The target is CsoR, a copper-sensing transcriptional repressor from Bacilli: MEKHNEHKTLNHKSSKEKDQITNRLKRIEGQVRGIQNMVENDRYCVDILVQISAVQAAMKNVALHLLEDHAHHCVADAIKSGDGEQAISELLDVFKKFTKS

The starting design is a 94-residue minibinder: SKMTREEAEEMVRRFREALQNGASGDELVDLLEEILSEREESISAEEIEEVLETARELVENGQDEFVALFVESVFEALFVKEGIDEEDAREILQ

The predicted pose of the binder on its target:
Amino acid sequence: MEKHNEHKTLNHKSSKEKDQITNRLKRIEGQVRGIQNMVENDRYCVDILVQISAVQAAMKNVALHLLEDHAHHCVADAIKSGDGEQAISELLDVFKKFTKS
Amino acid sequence: SKMTREEAEEMVRRFREALQNGASGDELVDLLEEILSEREESISAEEIEEVLETARELVENGQDEFVALFVESVFEALFVKEGIDEEDAREILQ
Repeated sequence: MEKHNEHKTLNHKSSKEKDQITNRLKRIEGQVRGIQNMVENDRYCVDILVQISAVQAAMKNVALHLLEDHAHHCVADAIKSGDGEQAISELLDVFKKFTKS
Repeated sequence: SKMTREEAEEMVRRFREALQNGASGDELVDLLEEILSEREESISAEEIEEVLETARELVENGQDEFVALFVESVFEALFVKEGIDEEDAREILQ
């Protein structure tokens, strides 16, 4: 009998966790709009590049958070299923998809 | 056969010391290979090769900050596979 806890646990988050992620993304969206305004107002390009770097760092932190949470769930789900052998395989799948993006 | 808590702690300590000493992504991959090769009874040569390939890809893509996350996630999975309970594995990796 196959249970698909992975579909519910690995890819579904509580409403609170989703709010935390979306709030970070909304902040990043505001930063990007700020960059757009800087370009429209002919701001010094080095100042714009600094803000671009800040956006890149913020997005990487969101990615790290999502990957850390997902990796932890992969290990926890492998324990619950009694199939610790598959935890490494699932981690490989996740990170390989990330590296190809 | 079974991995002791002390062995698991040593694996983490070695990797984290390298991180603290400013090891490059390539140096971290080399260390990862050394650590995992010492544990052939716990992880197959095929799995080691796949883990190293993924770590190398993270480095090649300029994603070095994700290498530590990946490596420590693999360590956690290995600890649990080898009989260290989930809470102890988490404590070792906190």

The site is a mostly helical stretch of the target, from K60 to its C-terminus. Target residues L64, L67, V75, I79, I88, L91, L92, F95 and F98 provide a hydrophobic surface, interspersed with the charges of K60, E68, E85 and K96. Binder helix 3 lies along target L92, F95 and T99, helix 4 covers much of the remaining surface, and helix 5 reaches target I79. All structures and outcomes here are computed, so experiments could tell a different story. Each candidate is made from, and compared with, the best design so far, called the parent.

The first candidate changes F to Y at position 66 and R to E at position 90. Binder F66, in helix 4, rests against target A63, L64, L67 and F98, while R90, in helix 5, only grazes target H72. Predicted affinity is about the same, and the parent stays. Y66 keeps the old ring's partners except A63, and E90 hydrogen-bonds to H72. Binder T54 and Q63 lose contact with target F95 and F98, so gains and losses may cancel.

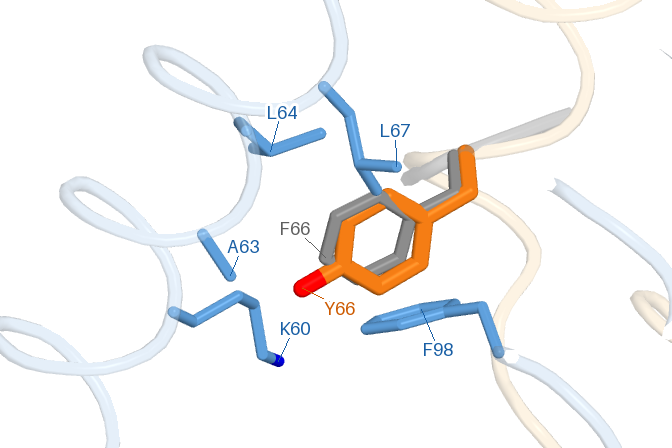
F to Y at position 66 is shown near target A63, L64, L67 and F98, with the old side chain gray, the new one orange and target residues blue. These views use one predicted model apiece and draw its polar contacts as dashes; the text follows the consensus of the predictions, so the two can differ.

The next mutations are T to E at position 54, A to W at position 77 and E to V at position 86. Binder T54 touches target F95, A77 lightly meets target V75, A87, I88 and L91, and E86 lies against target I79. The candidate performs like the parent in silico and is set aside. E54 extends to target L92 and K96, W77 meets I88 and hydrogen-bonds to the backbone of target G84, and V86 stays on I79. Binder E57 loses its hold on target T99, which may offset these additions.

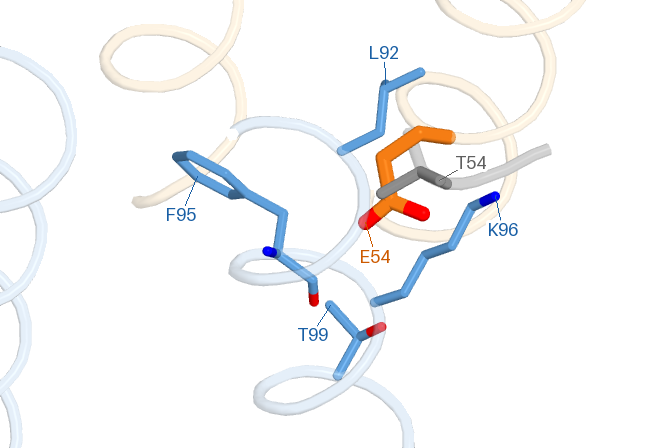
T to E at position 54 is shown with target L92, F95, K96 and T99.

Another candidate changes F to Y at position 70 and K to H at position 81, both in helix 4. Binder F70 sits on target L92 and F95, and K81 brushes target G84 and E85. By the model, this design is less likely to bind, and it is dropped. It cannot be placed reliably on the target, so its contacts are unknown. A hydroxyl forced into a hydrophobic contact is a plausible cost, but the histidine could also contribute.

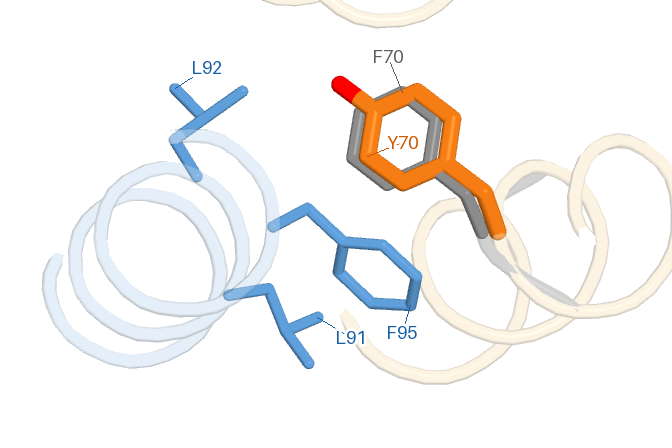
F to Y at position 70 appears beside target L91, L92 and F95.

E to K at position 57 comes with S to G at position 73. Binder E57, in helix 3, hydrogen-bonds to target T99, and S73, in helix 4, touches target L91. Predicted affinity decreases, and neither mutation is kept. Again there is no dependable bound structure to inspect. The lysine may disrupt the T99 bond, and glycine may both remove a contact and loosen the helix.

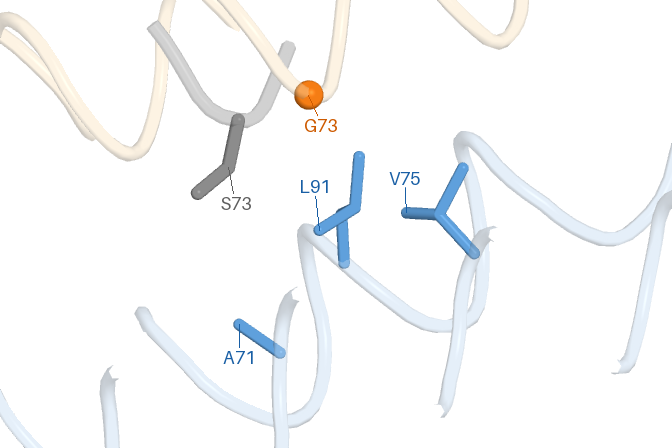
S to G at position 73 is drawn with target A71, V75 and L91.

The following candidate changes E to A at position 6 and V to I at position 74. Binder E6, in helix 1, has no consistent target contact, and V74, in helix 4, only just reaches target L91. The pair is predicted to bind better and becomes the parent. I74 now rests against L91, and binder E50 gains a salt bridge to target K96. Since A6 stays off the interface, the likelier explanation is that isoleucine's extra carbon fills a small gap, though neither mutation is tested alone.

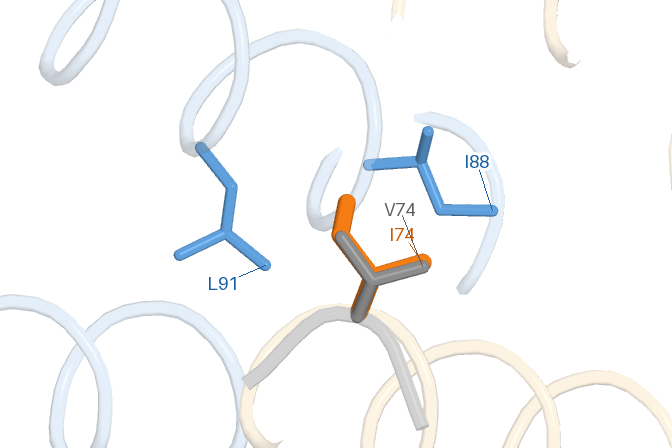
V to I at position 74 is shown with target I88 and L91.

In helix 5, E to T at position 86 is paired with R to M at position 90. Binder E86 contacts target I79, while R90 skims target H72 and A76. Predicted affinity holds level, so the parent is retained. M90 settles against H72, but the shorter T86 nearly loses I79, and the bridge from binder E50 to target K96 disappears. This looks like an even exchange.

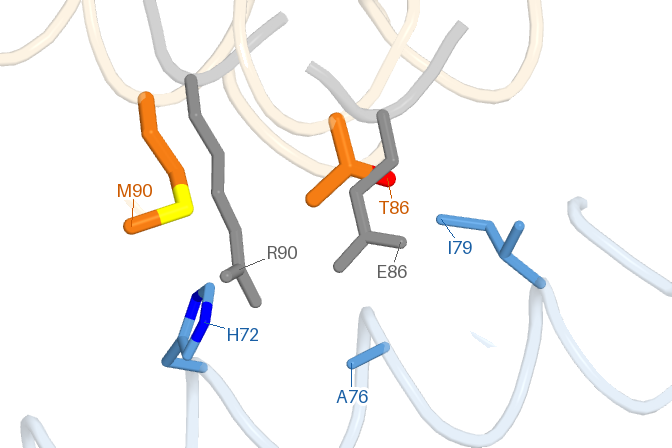
E to T at position 86 and R to M at position 90 appear with target H72, A76 and I79.

Next come V to I at position 51 and F to R at position 66. Binder V51, in helix 3, touches target L92, and F66 covers target A63, L64, L67 and F98. This candidate outperforms the parent in silico, and both mutations carry forward. I51 stays on L92. R66 keeps L67 and hydrogen-bonds to the backbone of target F98 and S101. Binder N61 gains packing against target T99 and K100, while binder E65 trades its salt bridge with target K60 for contact with L64. Arginine may suit this edge because its stem can lie on leucine while its tip reaches backbone oxygens, but the larger I51 may share the credit.

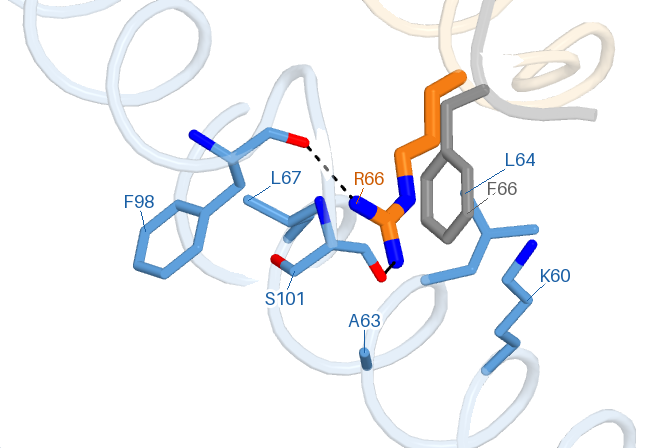
F to R at position 66 is shown among target A63, L64, L67, F98 and S101.

A further candidate changes E to R at position 47 and S to K at position 73. Binder E47, in helix 3, touches target I88 and sits near the like charge of target E85, and S73 meets target L91. The model finds it about as likely to bind as the parent, which stays. R47 forms a salt bridge with E85 and adds target S89 and L92, while K73 adds target A71 and V75. However, binder K81 loses its own bridge to E85, so the arginine may simply replace an existing partner.

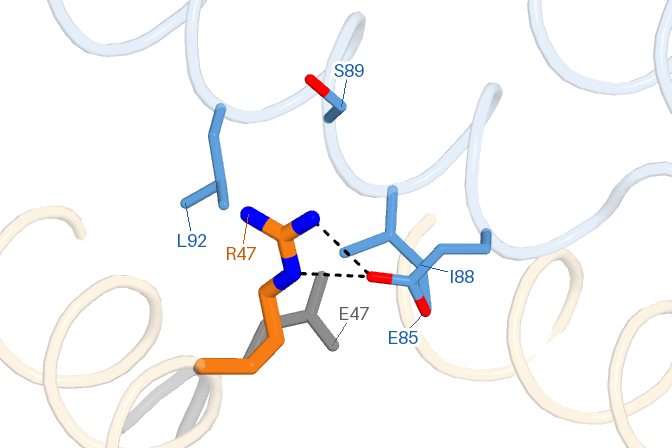
E to R at position 47 is drawn with target E85, I88, S89 and L92.

E to R at position 47 is then combined with E to A at position 60. Binder E47 lies by target E85 and I88, whereas E60, further along helix 3, makes no lasting target contact. Predicted binding is essentially unchanged, and the pair is not adopted. R47 again bridges to E85 as binder K81 lets go, and A60 contacts nothing steadily, consistent with the same exchange of partners.

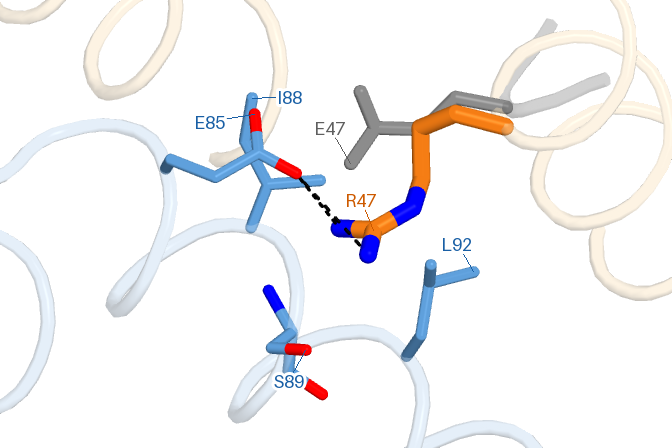
E to R at position 47 appears beside target E85, I88, S89 and L92.

The next candidate combines E to R at position 47, T to V at position 54 and S to K at position 73. In the parent, E47 touches target I88, T54 touches target F95 and K96, and S73 touches target L91. It matches the parent in silico and is not kept. V54 has the same partners as threonine, and K73 adds target A71. R47 bridges to target E85 and hydrogen-bonds to target S89, but the loss of the bridge from binder K81 may again cancel the benefit.

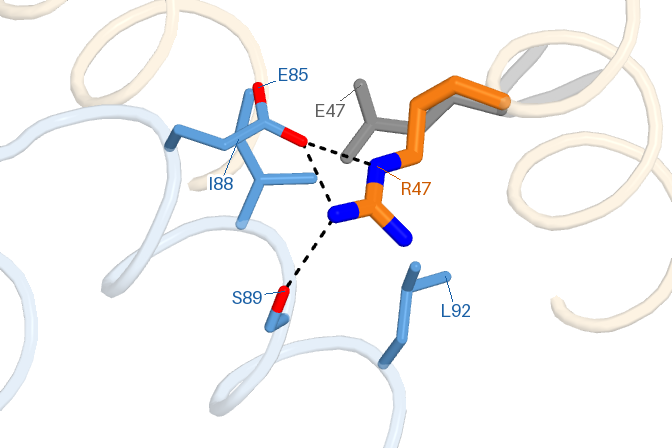
Target E85, I88, S89 and L92 are shown around E to R at position 47.

Q to K at position 63 is tried with L to M at position 69. Binder Q63, in the loop before helix 4, grazes target K60 and T99 through S101, while L69 sits against target L67, E68 and F95. The mutations are predicted to destabilize the complex and are discarded. K63 hydrogen-bonds to the backbone of S101, and M69 keeps leucine's partners while adding target L64. These contacts do not explain the decline, although ordering two flexible side chains could carry a cost.

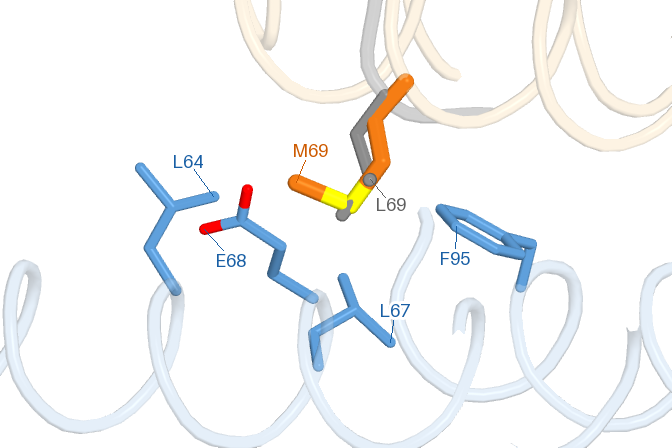
L to M at position 69 is shown with target L64, L67, E68 and F95.

Another combination is E to R at position 47, T to V at position 54 and A to M at position 89. Binder E47 lies by target E85 and I88, T54 meets target F95 and K96, and A89, in helix 5, has no regular target contact. Predicted affinity increases, making this the parent. R47 bridges to E85, hydrogen-bonds to target S89 and lies on target I88 and L92. V54 keeps threonine's partners, and M89 reaches target I79. The first two mutations gave no gain alongside K73, which points to methionine's new hydrophobic contact, though it may depend on the other two.

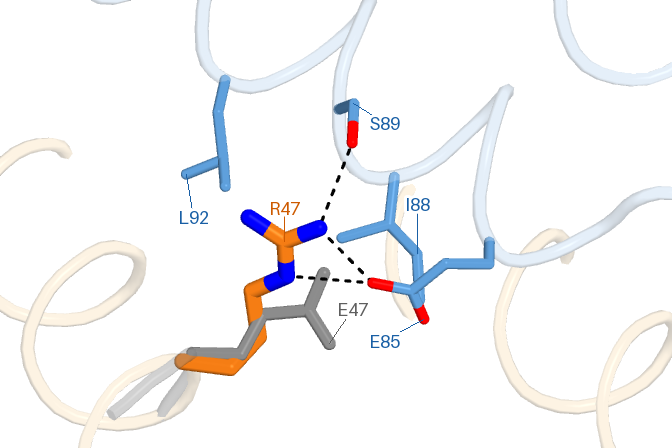
E to R at position 47 is viewed with target E85, I88, S89 and L92.

E to D at position 10 accompanies S to K at position 73. Binder E10, in helix 1, is off the interface, and S73 touches target L91. The candidate is predicted to bind about equally well, leaving the parent in place. D10 gains no contact, while K73 spreads onto target A71 and V75. The extra packing may only repay the cost of bringing a charge near nonpolar residues.

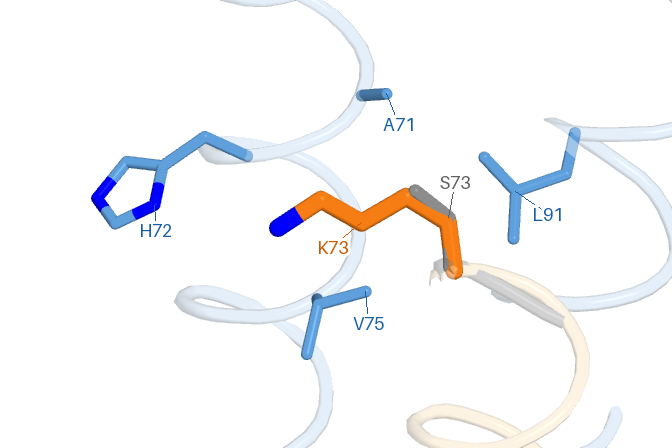
S to K at position 73 appears with target A71, H72, V75 and L91.

The next candidate changes L to W at position 69 and S to W at position 73, a turn apart on helix 4. Binder L69 contacts target L67, E68 and F95, and S73 contacts target L91. It underperforms in silico by a wide margin and is dropped. W69 retains only E68, although W73 spans target E68, A71, H72, V75, L91 and F95. Binder N61 loses its packing on target T99 and K100, and binder E65 leaves target L64. Two bulky rings probably crowd this face and shift the binder, despite the many partners of W73.

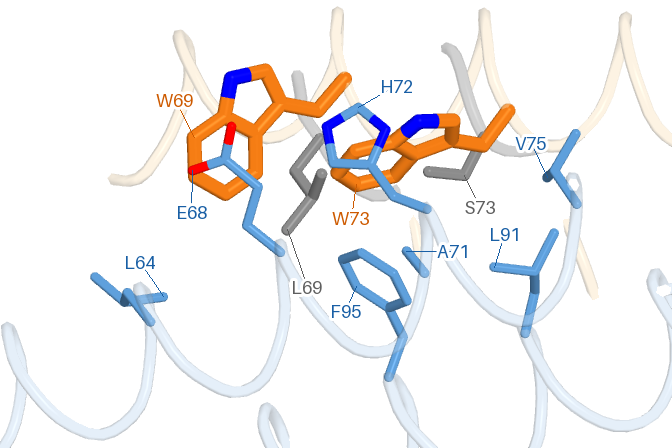
L to W at position 69 and S to W at position 73 are drawn with target E68, A71, H72, V75, L91 and F95.

E to Y at position 57 is paired with E to M at position 76. Binder E57 hydrogen-bonds to target T99, and E76, in helix 4, rests on target V75. The design is predicted to bind worse, so the parent stands. M76 stays on V75, and Y57 touches target T99 and K100 without the hydrogen bond. Binder N61 loses its packing there, and binder R66 loses its bond to target S101, suggesting that the ring disturbs the fit around the target's tail.

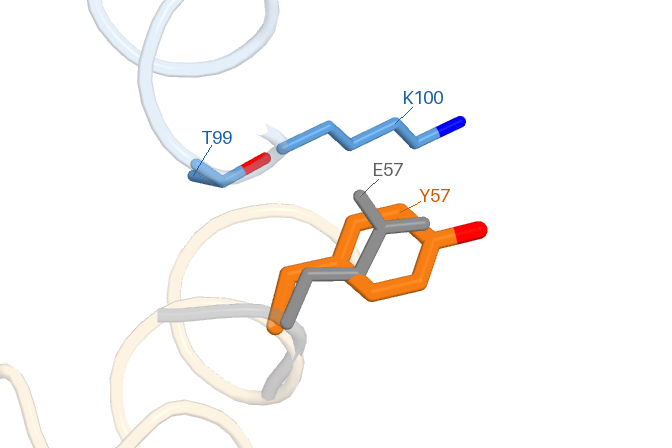
E to Y at position 57 is shown beside target T99 and K100.

Another candidate changes E to V at position 57 and E to F at position 65. Binder E57 bonds to target T99, while E65, early in helix 4, touches target L64. Predicted affinity decreases sharply, and both mutations are rejected. V57 touches T99 but cannot hydrogen-bond through its side chain, and F65 gains no new partner. Binder R66 moves from target L67 to L64, and binder N61 again loses its packing. All three replacements of E57 accompany a decline, which suggests that its hydrogen bond matters, though each comes with a second mutation.

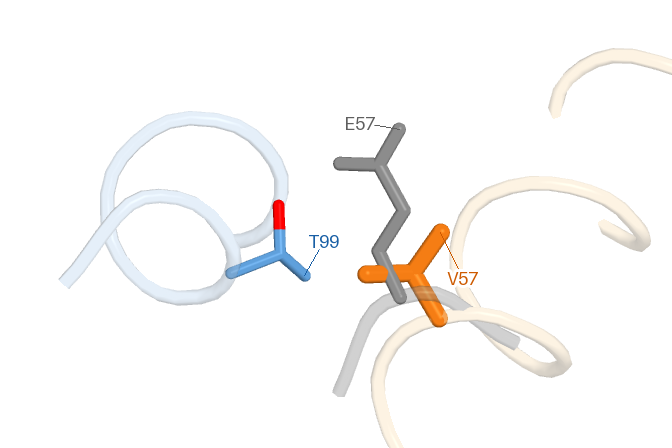
E to V at position 57 is drawn with target T99.

I to L at position 43, A to V at position 68 and S to K at position 73 are tried together. Binder I43, in a loop, and A68, in helix 4, lack steady target contacts, and S73 meets target L91. Predicted affinity shows no clear change, and the parent is kept. L43 merely brushes target I88, V68 stays off the interface, and K73 again adds target A71 and V75. Lysine at this position appears tolerated without being useful.

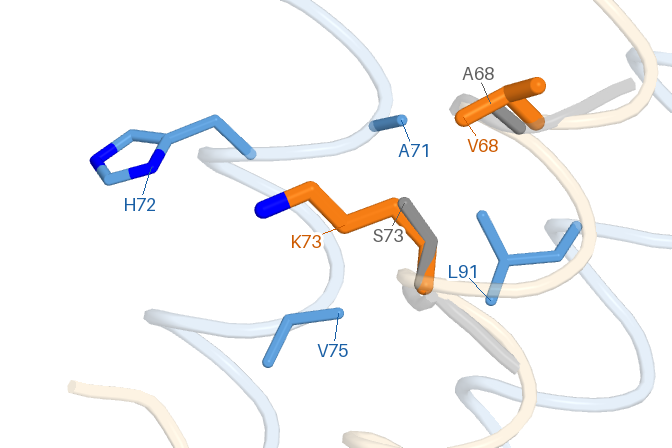
S to K at position 73 and A to V at position 68 appear with target A71, H72, V75 and L91.

The best design overall is: SKMTRAEAEEMVRRFREALQNGASGDELVDLLEEILSEREESISAERIEEILEVARELVENGQDERVALFVESIFEALFVKEGIDEEDMREILQ

It differs from the start by A6, R47, I51, V54, R66, I74 and M89. It is predicted to bind far better than the starting design, and its interface is modelled with confidence.

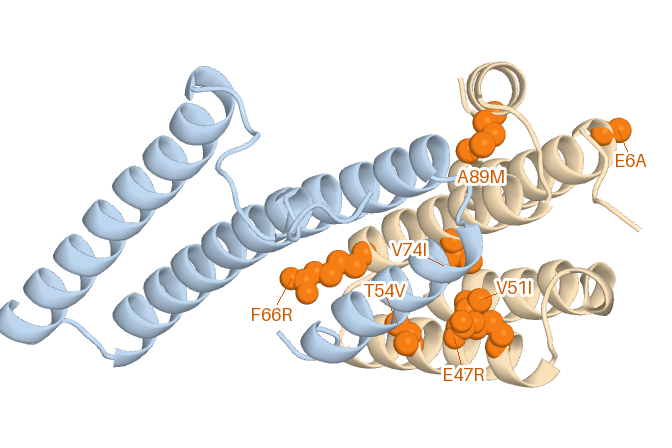
The whole final complex shows the target in pale blue, the binder in pale orange and side chains that differ from the start as orange spheres.

Against this target, the predictions favor a closely fitted hydrophobic center. Binder I51, V54, L69, F70 and I74 cover target L67, I88, L91, L92 and F95 with moderate aliphatic side chains and a phenylalanine, while binder V80 and M89 extend the cover to target I79. At the edges they favor long polar side chains: arginine at binder position 47 for target E85 and S89, glutamate at 57 for target T99, and arginine at 66 for the target's C-terminal backbone. These preferences are inferred from combined mutations, and R47 accompanies a gain only alongside V54 and M89.

The predictions argue against replacing binder E57, putting tryptophans at both 69 and 73, or disturbing binder N61 and R66 at the target's tail. More tentatively, they disfavor methionine at binder position 69, tyrosine at 70 and glycine at 73, where serine or lysine is accepted. A longer reach across the target does not by itself raise predicted affinity, so each new contact should be weighed against those it displaces.